Q: Which surface of the target does this nanobody cover?

A: The target is the MutT protein from Bacillales. The binder lies along an exposed stretch of strand and reaches the helices on either side. All structures and binding effects described here come from computation, and none is an experimental result.

Q: Here is the target: MKKWFGSAAICVNDNYEVLMVRAKESDTWEVPSGSIEEGETPEECCVREVREETGYTVEVKELLFVKTSVIEEVNVKAHYFLVEIVGESTGIEDPDEIIDEVDWKSLSEIVKHKLTYAEDEKILANIVKSQMLHG

And the starting binder: QVQLQESGGGVVGPGGSLRLACAFSGRTDSINQMAWFRQTPGEERDFVAAINLKYDLTSYGDFVEGRFTITRDNAKNTVNLQMNFLKPEDTADYYCAAARAGSVGEEFDYWGQGTQVTVSS

This is the structural model for those sequences.
């Protein structure tokens, strides 16, 4: 069975909104993410994918958890990181033109939209609520 | 320092259940993740399950297939692993591990001494 290794970034702003993207061919939203390249750490992949998909430069603050799943006979292992913006967006650098839209979404907005990975709704809710409680 | 102590291991038949517990003590305010690993002699440790204590996010190894559940009990400073539908392949030493807050890698700083689980026909 094939294996896929990737990283995903959870970024929450001061208004408790989550940085999210939507692919051109999709009506679903997800956090910035992508596959780990040869010689790349999961942390480096996370920073690169945020930059490519959103234009933001981020710093990885902590590993939140590792999500494992089987999708269409592929073993998926995705590292979810909490990240913080440390630089202004310089524009999307997505040479494959995969991403159509970048937005900051509140929890109430997230619930109204389909997510690429439905299980991420609870994950995002837990993180945002914890940020609200601990600042 | 953080001290970890596993308990709940034992011998059970195929299809049976066991509940492991990991008690943690010491400077526990700096711990953000707890995990279970298992190891058979001569092999590397296999990841079983983890819980992020700050966000209540859980992860499981591929071989778990919905059979195990990791939970925490803050009143007792324990993390538990409920293991159901046990198979002979689950026979191993099970280790509790903990990672400090702010860790960005999959590295664990503290390890327990292990508890043996044996699934015999």
């Amino acid at each position: 069975m094939k294996k896929w290794f990737g990283s995903a970034a959870i970024c929450v702003n001061d208004n408790y909104e989550v940085l999210m993207v939507r692919a051109k061919e999709s009506d679903t939203w997800e956090v910035p993410s992508g596959s780990i390249e040869e010689g790349e750490t999961p942390e480096e992949c996370c920073v690169r994918e945020v930059r490519e998909e959103t234009g933001y430069t981020v710093e990885v603050k902590e590993l939140l958890f590792v999500k494992t799943s089987v999708i269409e006979e592929v073993n998926v292992k995705a590292h979810y990181f909490l990240v913080e913006i440390v630089g202004e967006s310089t524009g999307i650098e997505d040479p494959d033109e995969i991403i159509d839209e970048v937005d900051w979404k509140s929890l109430s907005e997230i619930v109204k939209h389909k997510l690429t990975y439905a299980e991420d709704e609870k994950i995002l809710a837990n993180i945002v609520k914890s940020q609200m409680l601990h600042g | 320092q953080v001290q970890l102590q596993e308990s709940g291991g034992g011998v059970v038949g195929p299809g049976g259940s066991l509940r492991l517990a990991c008690a943690f003590s010491g400077r526990t305010d700096s711990i953000n993740q707890m995990a279970w690993f298992r190891q058979t002699p001569g092999e590397e440790r296999d990841f079983v399950a983890a819980i992020n204590l700050k966000y209540d996010l859980t992860s499981y190894g591929d071989f778990v297939e919905g059979r195990f559940t990791i939970t925490r009990d803050n009143a007792k400073n324990t993390v538990n692993l409920q293991m159901n539908f046990l198979k002979p392949e689950d026979t191993a030493d099970y280790y509790c591990a903990a990672a400090r807050a702010g860790s960005v890698g999959e590295e664990f700083d503290y390890w327990g001494q292990g508890t043996q689980v044996t699934v015999s026909s």

Numbering runs sequentially along each chain, with no antibody scheme, and every swap is in the binder. What comes of leucine 57 to asparagine, serine 59 to leucine and serine 103 to tyrosine?

A: In CDR2, Leu57 rests against target Phe65, Ile123 and Ile127, and Ser59 hydrogen-bonds to the target's Val66 backbone. In CDR3, Ser103 pairs backbones with target Leu63. The round is predicted to be strongly deleterious, with no reliable binding pose. Polar asparagine probably suits the greasy patch poorly, though any of the swaps could contribute.

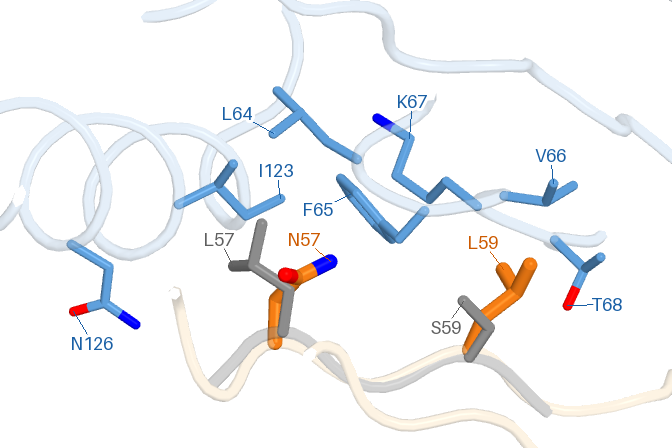
Leucine 57 to asparagine and serine 59 to leucine, overlaid on the earlier pose near target Phe65, Val66 and Ile123, with old side chains gray, new ones orange and target residues blue. Each close-up shows one of several predicted models, with close polar atoms joined by dashes; the text counts only contacts that most of the models share.

Q: What about asparagine 32 to alanine with glycine 102 to arginine?

A: Asn32, in CDR1, hydrogen-bonds to target Glu62, while Gly102 grazes target Lys61 and Glu62. This pair is predicted to be deleterious. Arg102 takes over Ser103's backbone bond to target Leu63, and Ala32 makes no lasting contact. Losing the Glu62 bond may be the cost.

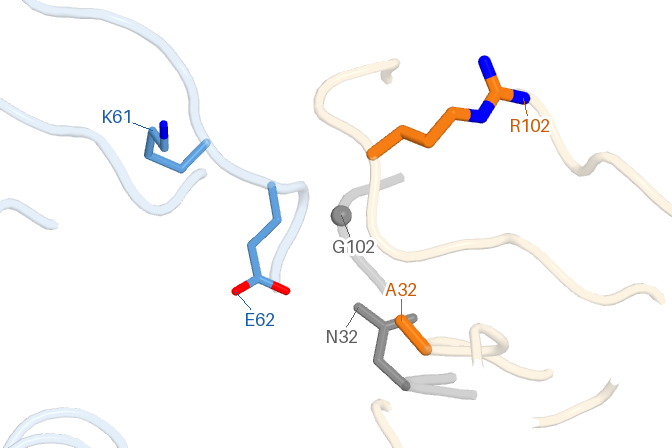
Glycine 102 to arginine and asparagine 32 to alanine, beside target Lys61 and Glu62.

Q: And tyrosine 55 to leucine, leucine 57 to phenylalanine and serine 103 to leucine?

A: Tyr55 lies against target Leu64, Ile127 and Ser130 and bonds to Asn126 and Gln131. Leu57 and Ser103 sit as before. The combination is predicted to be strongly deleterious. No dependable pose emerges, perhaps because two neighboring packing residues change shape at once.

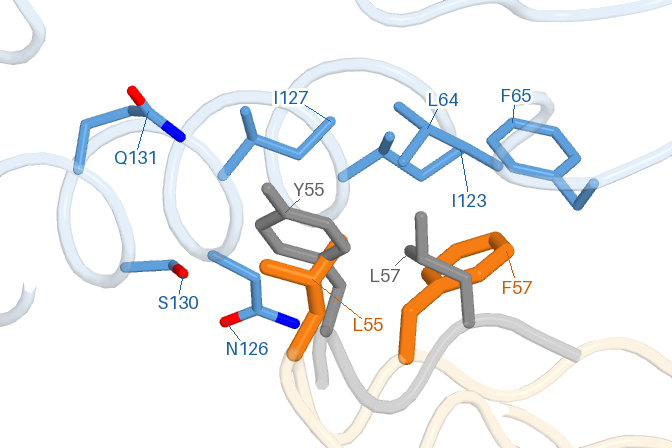
Tyrosine 55 to leucine and leucine 57 to phenylalanine, near target Leu64, Phe65 and Ile127.

Q: How does aspartate 56 to serine fare with glycine 105 to leucine?

A: Asp56 only brushes target Asn126, and Gly105 target Glu43 and Leu63. The swaps are predicted to be deleterious. Neither new residue gains real contact, and hydrogen bonds elsewhere to target Glu62, Leu63 and Asn126 disappear, suggesting that the loops shift.

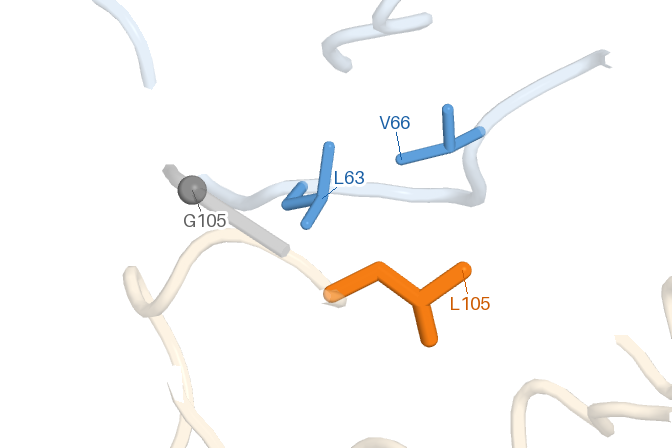
Glycine 105 to leucine near target Leu63 and Val66, with the old binder overlaid on the new pose.

Q: Asparagine 32 to histidine with leucine 57 to tryptophan?

A: Asn32 bonds to target Glu62, and Leu57 covers the hydrophobic patch. Changing both is predicted to be strongly deleterious. The binder cannot be placed reliably, and tryptophan may be too bulky there.

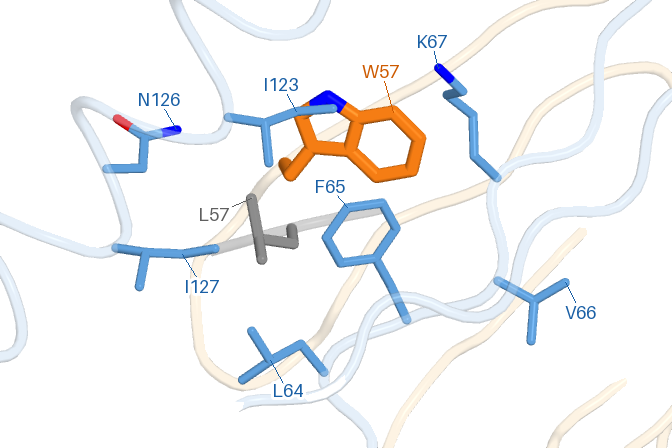
Leucine 57 to tryptophan, near target Phe65, Ile123 and Ile127.

Q: What of asparagine 52 to serine and glycine 105 to alanine?

A: Asn52 hydrogen-bonds to the target's Leu64 backbone, while Gly105 makes little contact. This round is predicted to be neutral, so the start remains the running best. Ser52 loses the bond and Ala105 adds nothing, which suggests that this bond is dispensable.

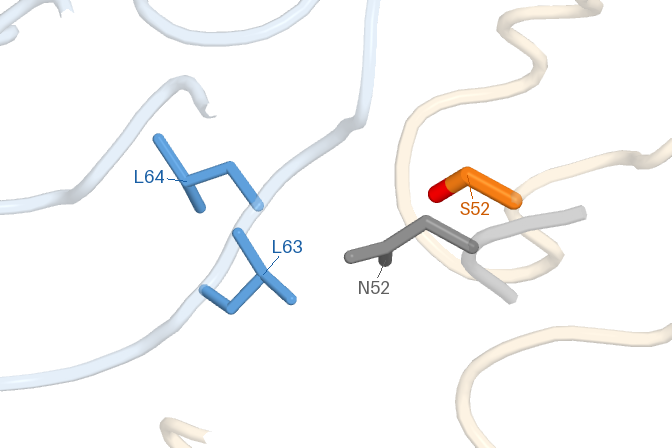
Asparagine 52 to serine, beside target Leu63 and Leu64.

Q: And asparagine 52 to tyrosine with serine 59 to tyrosine?

A: The old residues bond to the target's backbone at Leu64 and Val66, respectively. Their replacement is predicted to be strongly deleterious. There is no trustworthy pose, possibly because two large rings crowd the strand.

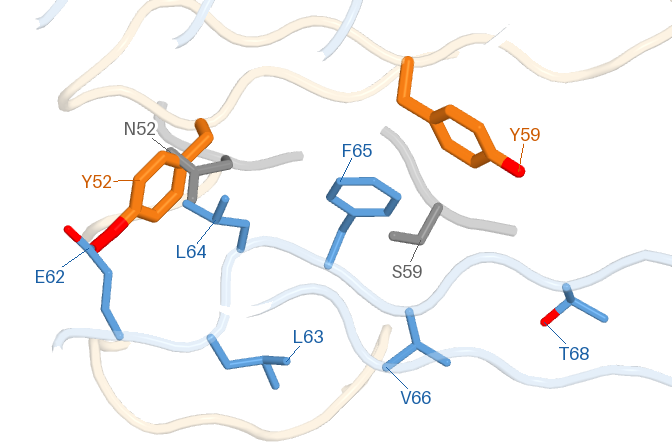
Asparagine 52 to tyrosine and serine 59 to tyrosine, along target Leu64, Phe65 and Val66.

Q: What about asparagine 52 to histidine with lysine 54 to arginine?

A: Asn52 has its backbone bond, and Lys54 skims target Glu62, Ser130 and His134. The pair is predicted to be beneficial and becomes the running best. His52 bonds to target Glu62 and leans on Leu64, while Arg54 bonds to target Ser130 and the Gly135 backbone. Tyr55 loses its bond to target Gln131. A compact polar ring and a far-reaching hydrogen-bond donor plausibly fit better, but their shares cannot be separated.

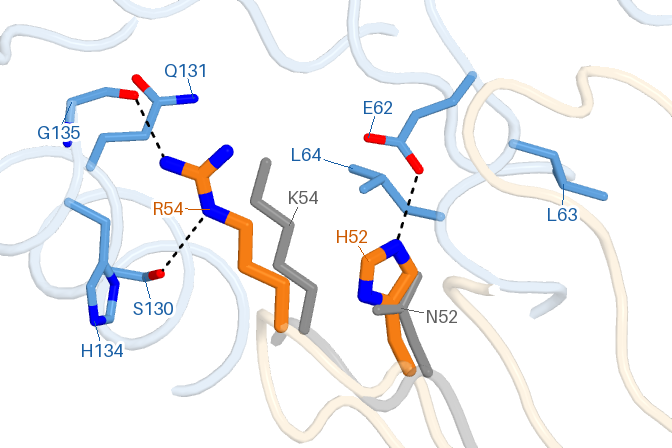
Asparagine 52 to histidine and lysine 54 to arginine, near target Glu62, Leu64, Ser130 and Gly135.

Q: From there, tyrosine 55 to phenylalanine, serine 59 to threonine and valine 104 to alanine?

A: Tyr55 spans target Leu64 and the helix, Ser59 now grazes target Phe65 and Val66, and Val104 contacts target Glu43, Val60 and Glu62. The set is predicted to be strongly deleterious. Phe55 still packs but loses the backbone bond to target Asn126, Thr59 meets target Phe65, and Ala104 hardly reaches the target. Lost packing at 104 is one likely contributor.

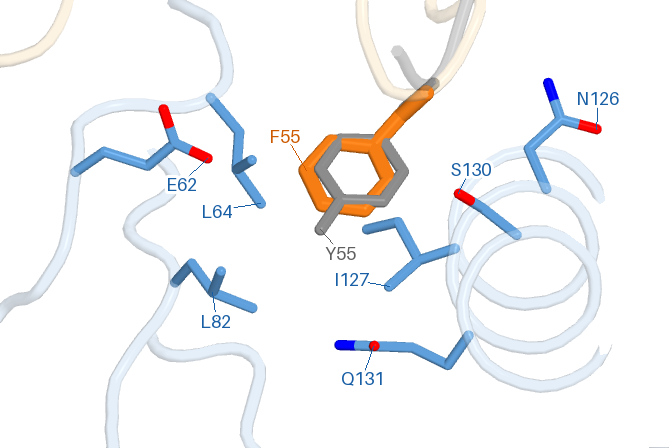
Tyrosine 55 to phenylalanine, among target Leu64, Leu82, Ile127 and Ser130.

Q: Histidine 52 to tryptophan, arginine 54 to serine and leucine 57 to glutamine?

A: His52 and Arg54 hold target Glu62 and Ser130, and Leu57 fills the patch. These swaps are predicted to be strongly deleterious, leaving no credible pose. Extra bulk, shorter reach and misplaced polarity could each be responsible.

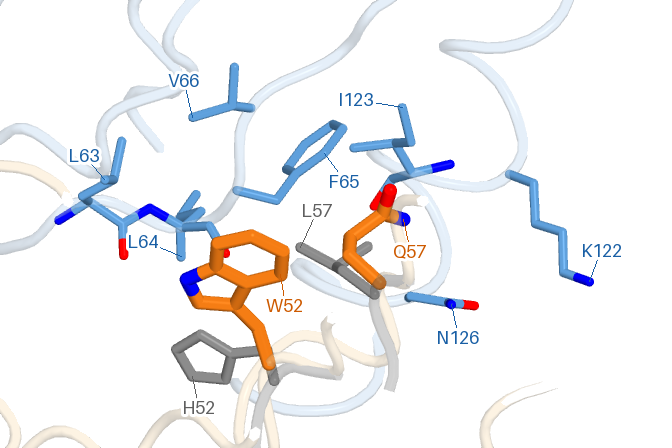
Histidine 52 to tryptophan and leucine 57 to glutamine, overlaid on the earlier pose near target Leu64, Phe65 and Ile123.

Q: How about asparagine 32 to serine with valine 104 to threonine?

A: Asn32 bonds to target Glu62, and Val104 sits against target Glu43, Val60 and Glu62. This round is predicted to be beneficial, and both swaps carry forward. Ser32 only brushes Glu62, while Thr104 keeps valine's packing and adds a hydrogen bond to Glu43. A similar shape bearing a hydroxyl probably suits this acidic spot, although neither swap is tested alone.

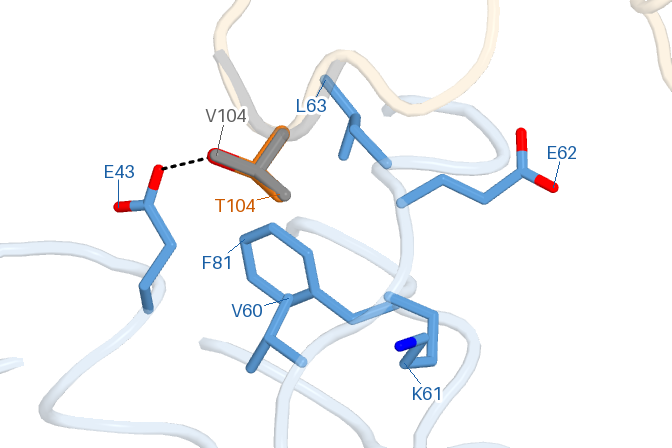
Valine 104 to threonine, beside target Glu43, Val60 and Glu62.

Q: Then tyrosine 55 to phenylalanine with leucine 57 to phenylalanine?

A: Together the old residues cover target Leu64, Phe65, Ile123, Ile127 and Ser130. The change is predicted to be strongly deleterious. Phe55 keeps its contacts and Phe57 touches more of the target, while Thr104 slips off target Glu62. The contacts do not explain so large a drop.

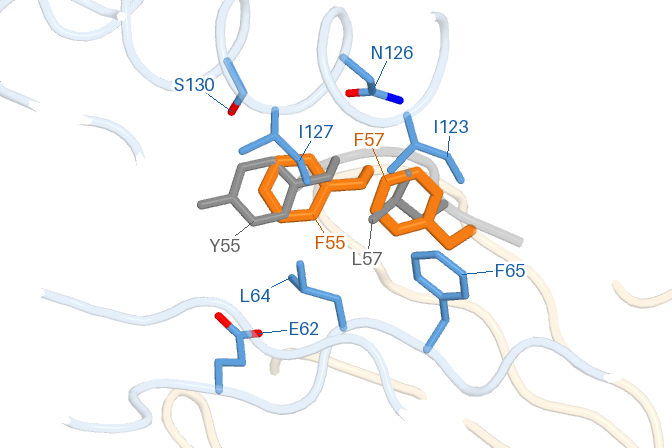
Tyrosine 55 to phenylalanine and leucine 57 to phenylalanine, near target Leu64, Phe65 and Ile127.

Q: What happens with histidine 52 to asparagine and arginine 54 to lysine?

A: His52 engages target Glu62 and Leu64, and Arg54 bonds to target Ser130. Restoring the starting residues is predicted to be strongly deleterious. Asn52 returns to the Leu64 backbone, and Lys54 bonds to Ser130 through its own backbone. This supports the value of the histidine and arginine side chains as a pair.

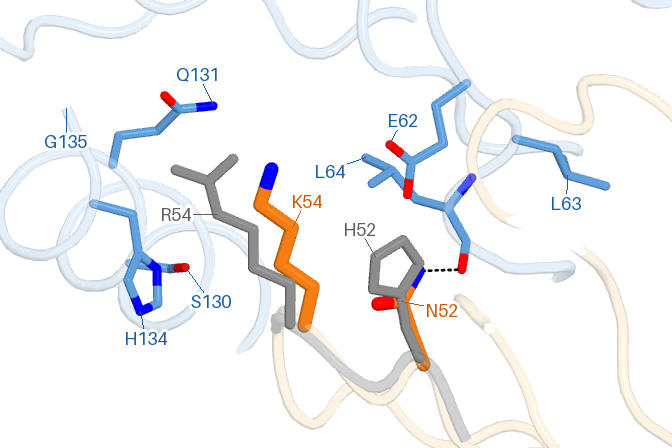
Histidine 52 to asparagine and arginine 54 to lysine, near target Glu62, Leu64 and Ser130.

Q: And aspartate 29 to serine, glutamine 33 to histidine and threonine 104 to valine?

A: Asp29 has no stable contact, Gln33 bonds to the target's backbone at Leu63 and Leu64, and Thr104 bonds to target Glu43. Together the swaps are predicted to be deleterious. Ser29 stays uninvolved and His33 keeps the backbone bonds. Val104 loses the Glu43 bond, and binder Glu106 loses a salt bridge to target Lys77, either of which may matter.

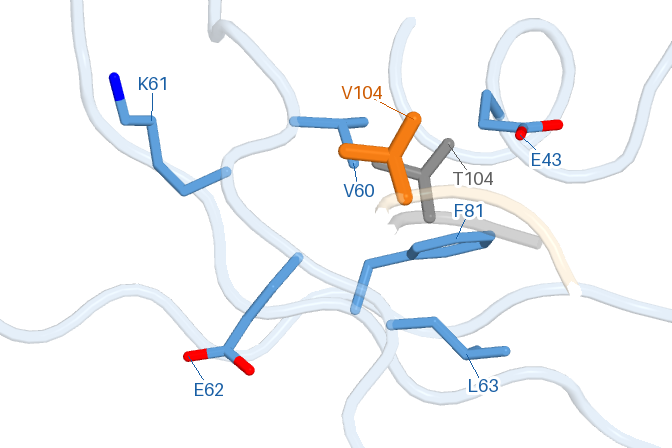
Threonine 104 to valine, beside target Glu43, Val60 and Glu62.

Q: Aspartate 56 to isoleucine, leucine 57 to glycine and serine 59 to glutamine?

A: Asp56 and Ser59 make only glancing contact, whereas Leu57 occupies the hydrophobic patch. The round is predicted to be strongly deleterious. No convincing pose remains, plausibly because glycine leaves the patch uncovered.

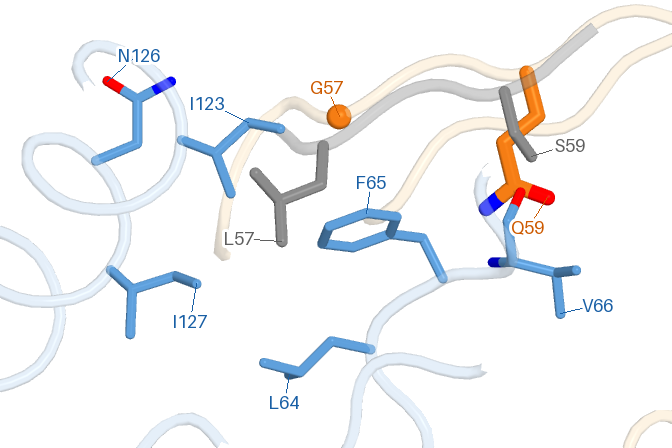
Leucine 57 to glycine and serine 59 to glutamine, near target Phe65, Val66 and Ile123.

Q: What of tyrosine 55 to phenylalanine with threonine 104 to valine?

A: Tyr55 rests on target Leu64, Ile127 and Ser130, and Thr104 bonds to target Glu43. Removing both hydroxyls is predicted to be deleterious. Packing survives, but the Glu43 bond goes, and Arg54 switches from target Ser130 to Gln131. The cost therefore seems to lie in polar contacts.

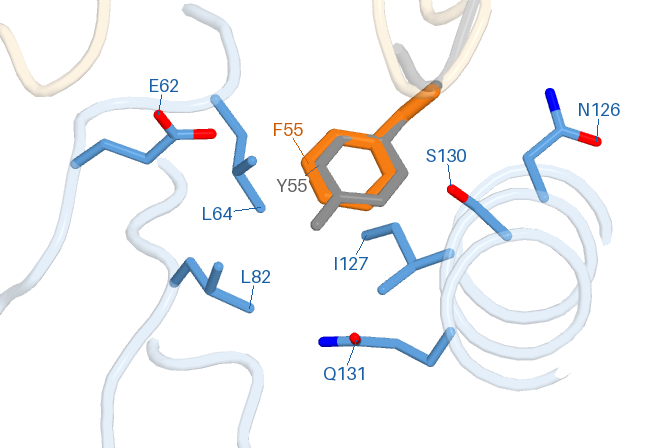
Tyrosine 55 to phenylalanine, near target Leu64, Ile127, Ser130 and Gln131.

Q: How about glycine 102 to arginine, serine 103 to lysine and glycine 105 to methionine?

A: Both glycines scarcely meet the target, and Ser103 pairs backbones with target Leu63. The set is predicted to be beneficial and becomes the running best. Arg102 takes over that backbone bond, Lys103 forms a salt bridge with target Glu43 and lies against Val60, and Met105 covers target Leu63 and Val66. Thr104 releases Glu43, while Ser32 and Gln33 gain bonds to target Glu62. The loop apparently resettles with better charge pairing and packing.

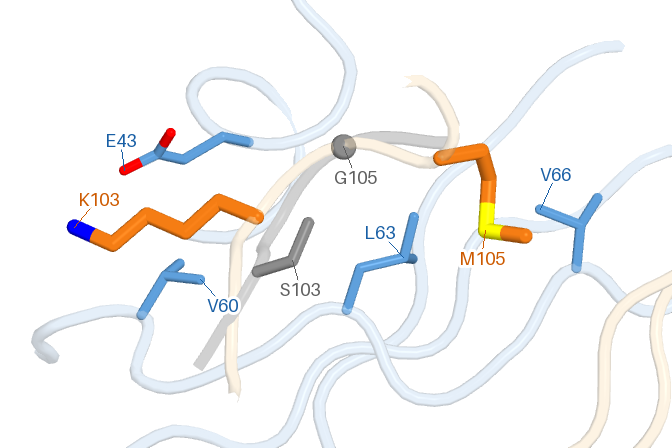
Serine 103 to lysine and glycine 105 to methionine, near target Glu43, Val60, Leu63 and Val66.

Q: And arginine 102 to glycine, lysine 103 to serine and glutamate 107 to aspartate?

A: Arg102 holds target Leu63, Lys103 pairs with target Glu43, and Glu107 has no persistent contact. This is predicted to be strongly deleterious. Ser103 resumes the backbone bond, Gly102 and Asp107 offer little, and the salt bridge and newly gained Glu62 contacts vanish. Met105 remains, so it seems insufficient without Arg102 and Lys103.

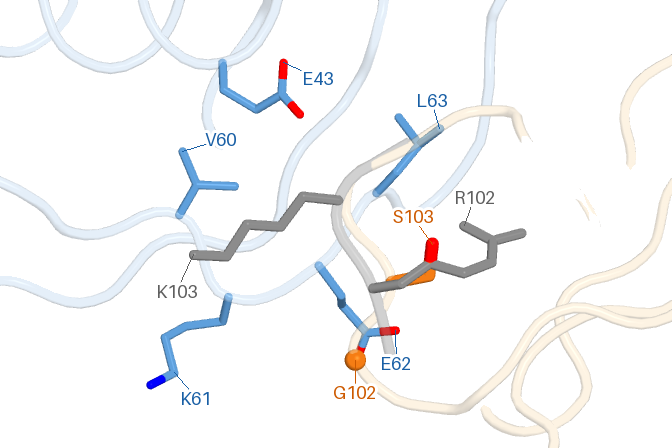
Lysine 103 to serine and arginine 102 to glycine, near target Glu43, Val60 and Leu63.

Q: Which design comes out best overall?

A: The one carrying Ser32, His52, Arg54, Arg102, Lys103, Thr104 and Met105, which is predicted to be far better than the start: QVQLQESGGGVVGPGGSLRLACAFSGRTDSISQMAWFRQTPGEERDFVAAIHLRYDLTSYGDFVEGRFTITRDNAKNTVNLQMNFLKPEDTADYYCAAARARKTMEEFDYWGQGTQVTVSS

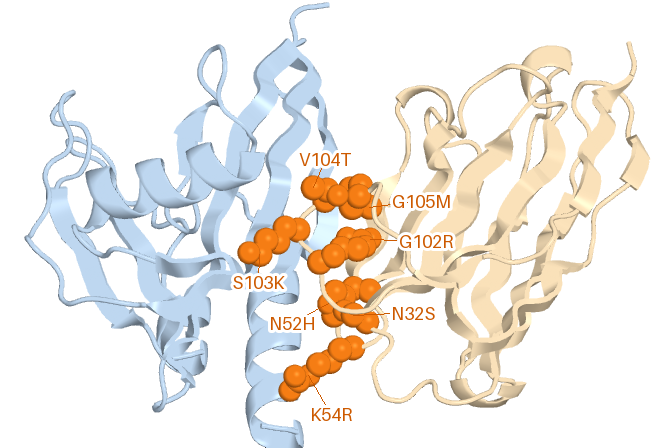
The whole final complex, with the target pale blue, the binder pale orange and side chains that differ from the start as orange spheres.

Q: So what does this target want from a binder?

A: The predictions favor a hydrophobic center of binder Tyr55 and Leu57 over target Leu64, Phe65, Ile123 and Ile127. Around it, they favor hydrogen-bond donors at binder 32, 33 and 52 for target Glu62, and arginine at 54 for target Ser130. In CDR3, they favor a backbone bond to target Leu63, a partner for target Glu43 (the hydroxyl of Thr104 or, in the best design, the charge of Lys103), and methionine at 105 over target Leu63 and Val66.

They disfavor every variant that replaces Tyr55 or Leu57, enlarges Ser59, or puts tyrosine or tryptophan at 52. Those swaps always come with others, so individual blame is uncertain, but the pattern suggests keeping the center's shape and adding polar and charged partners around its rim.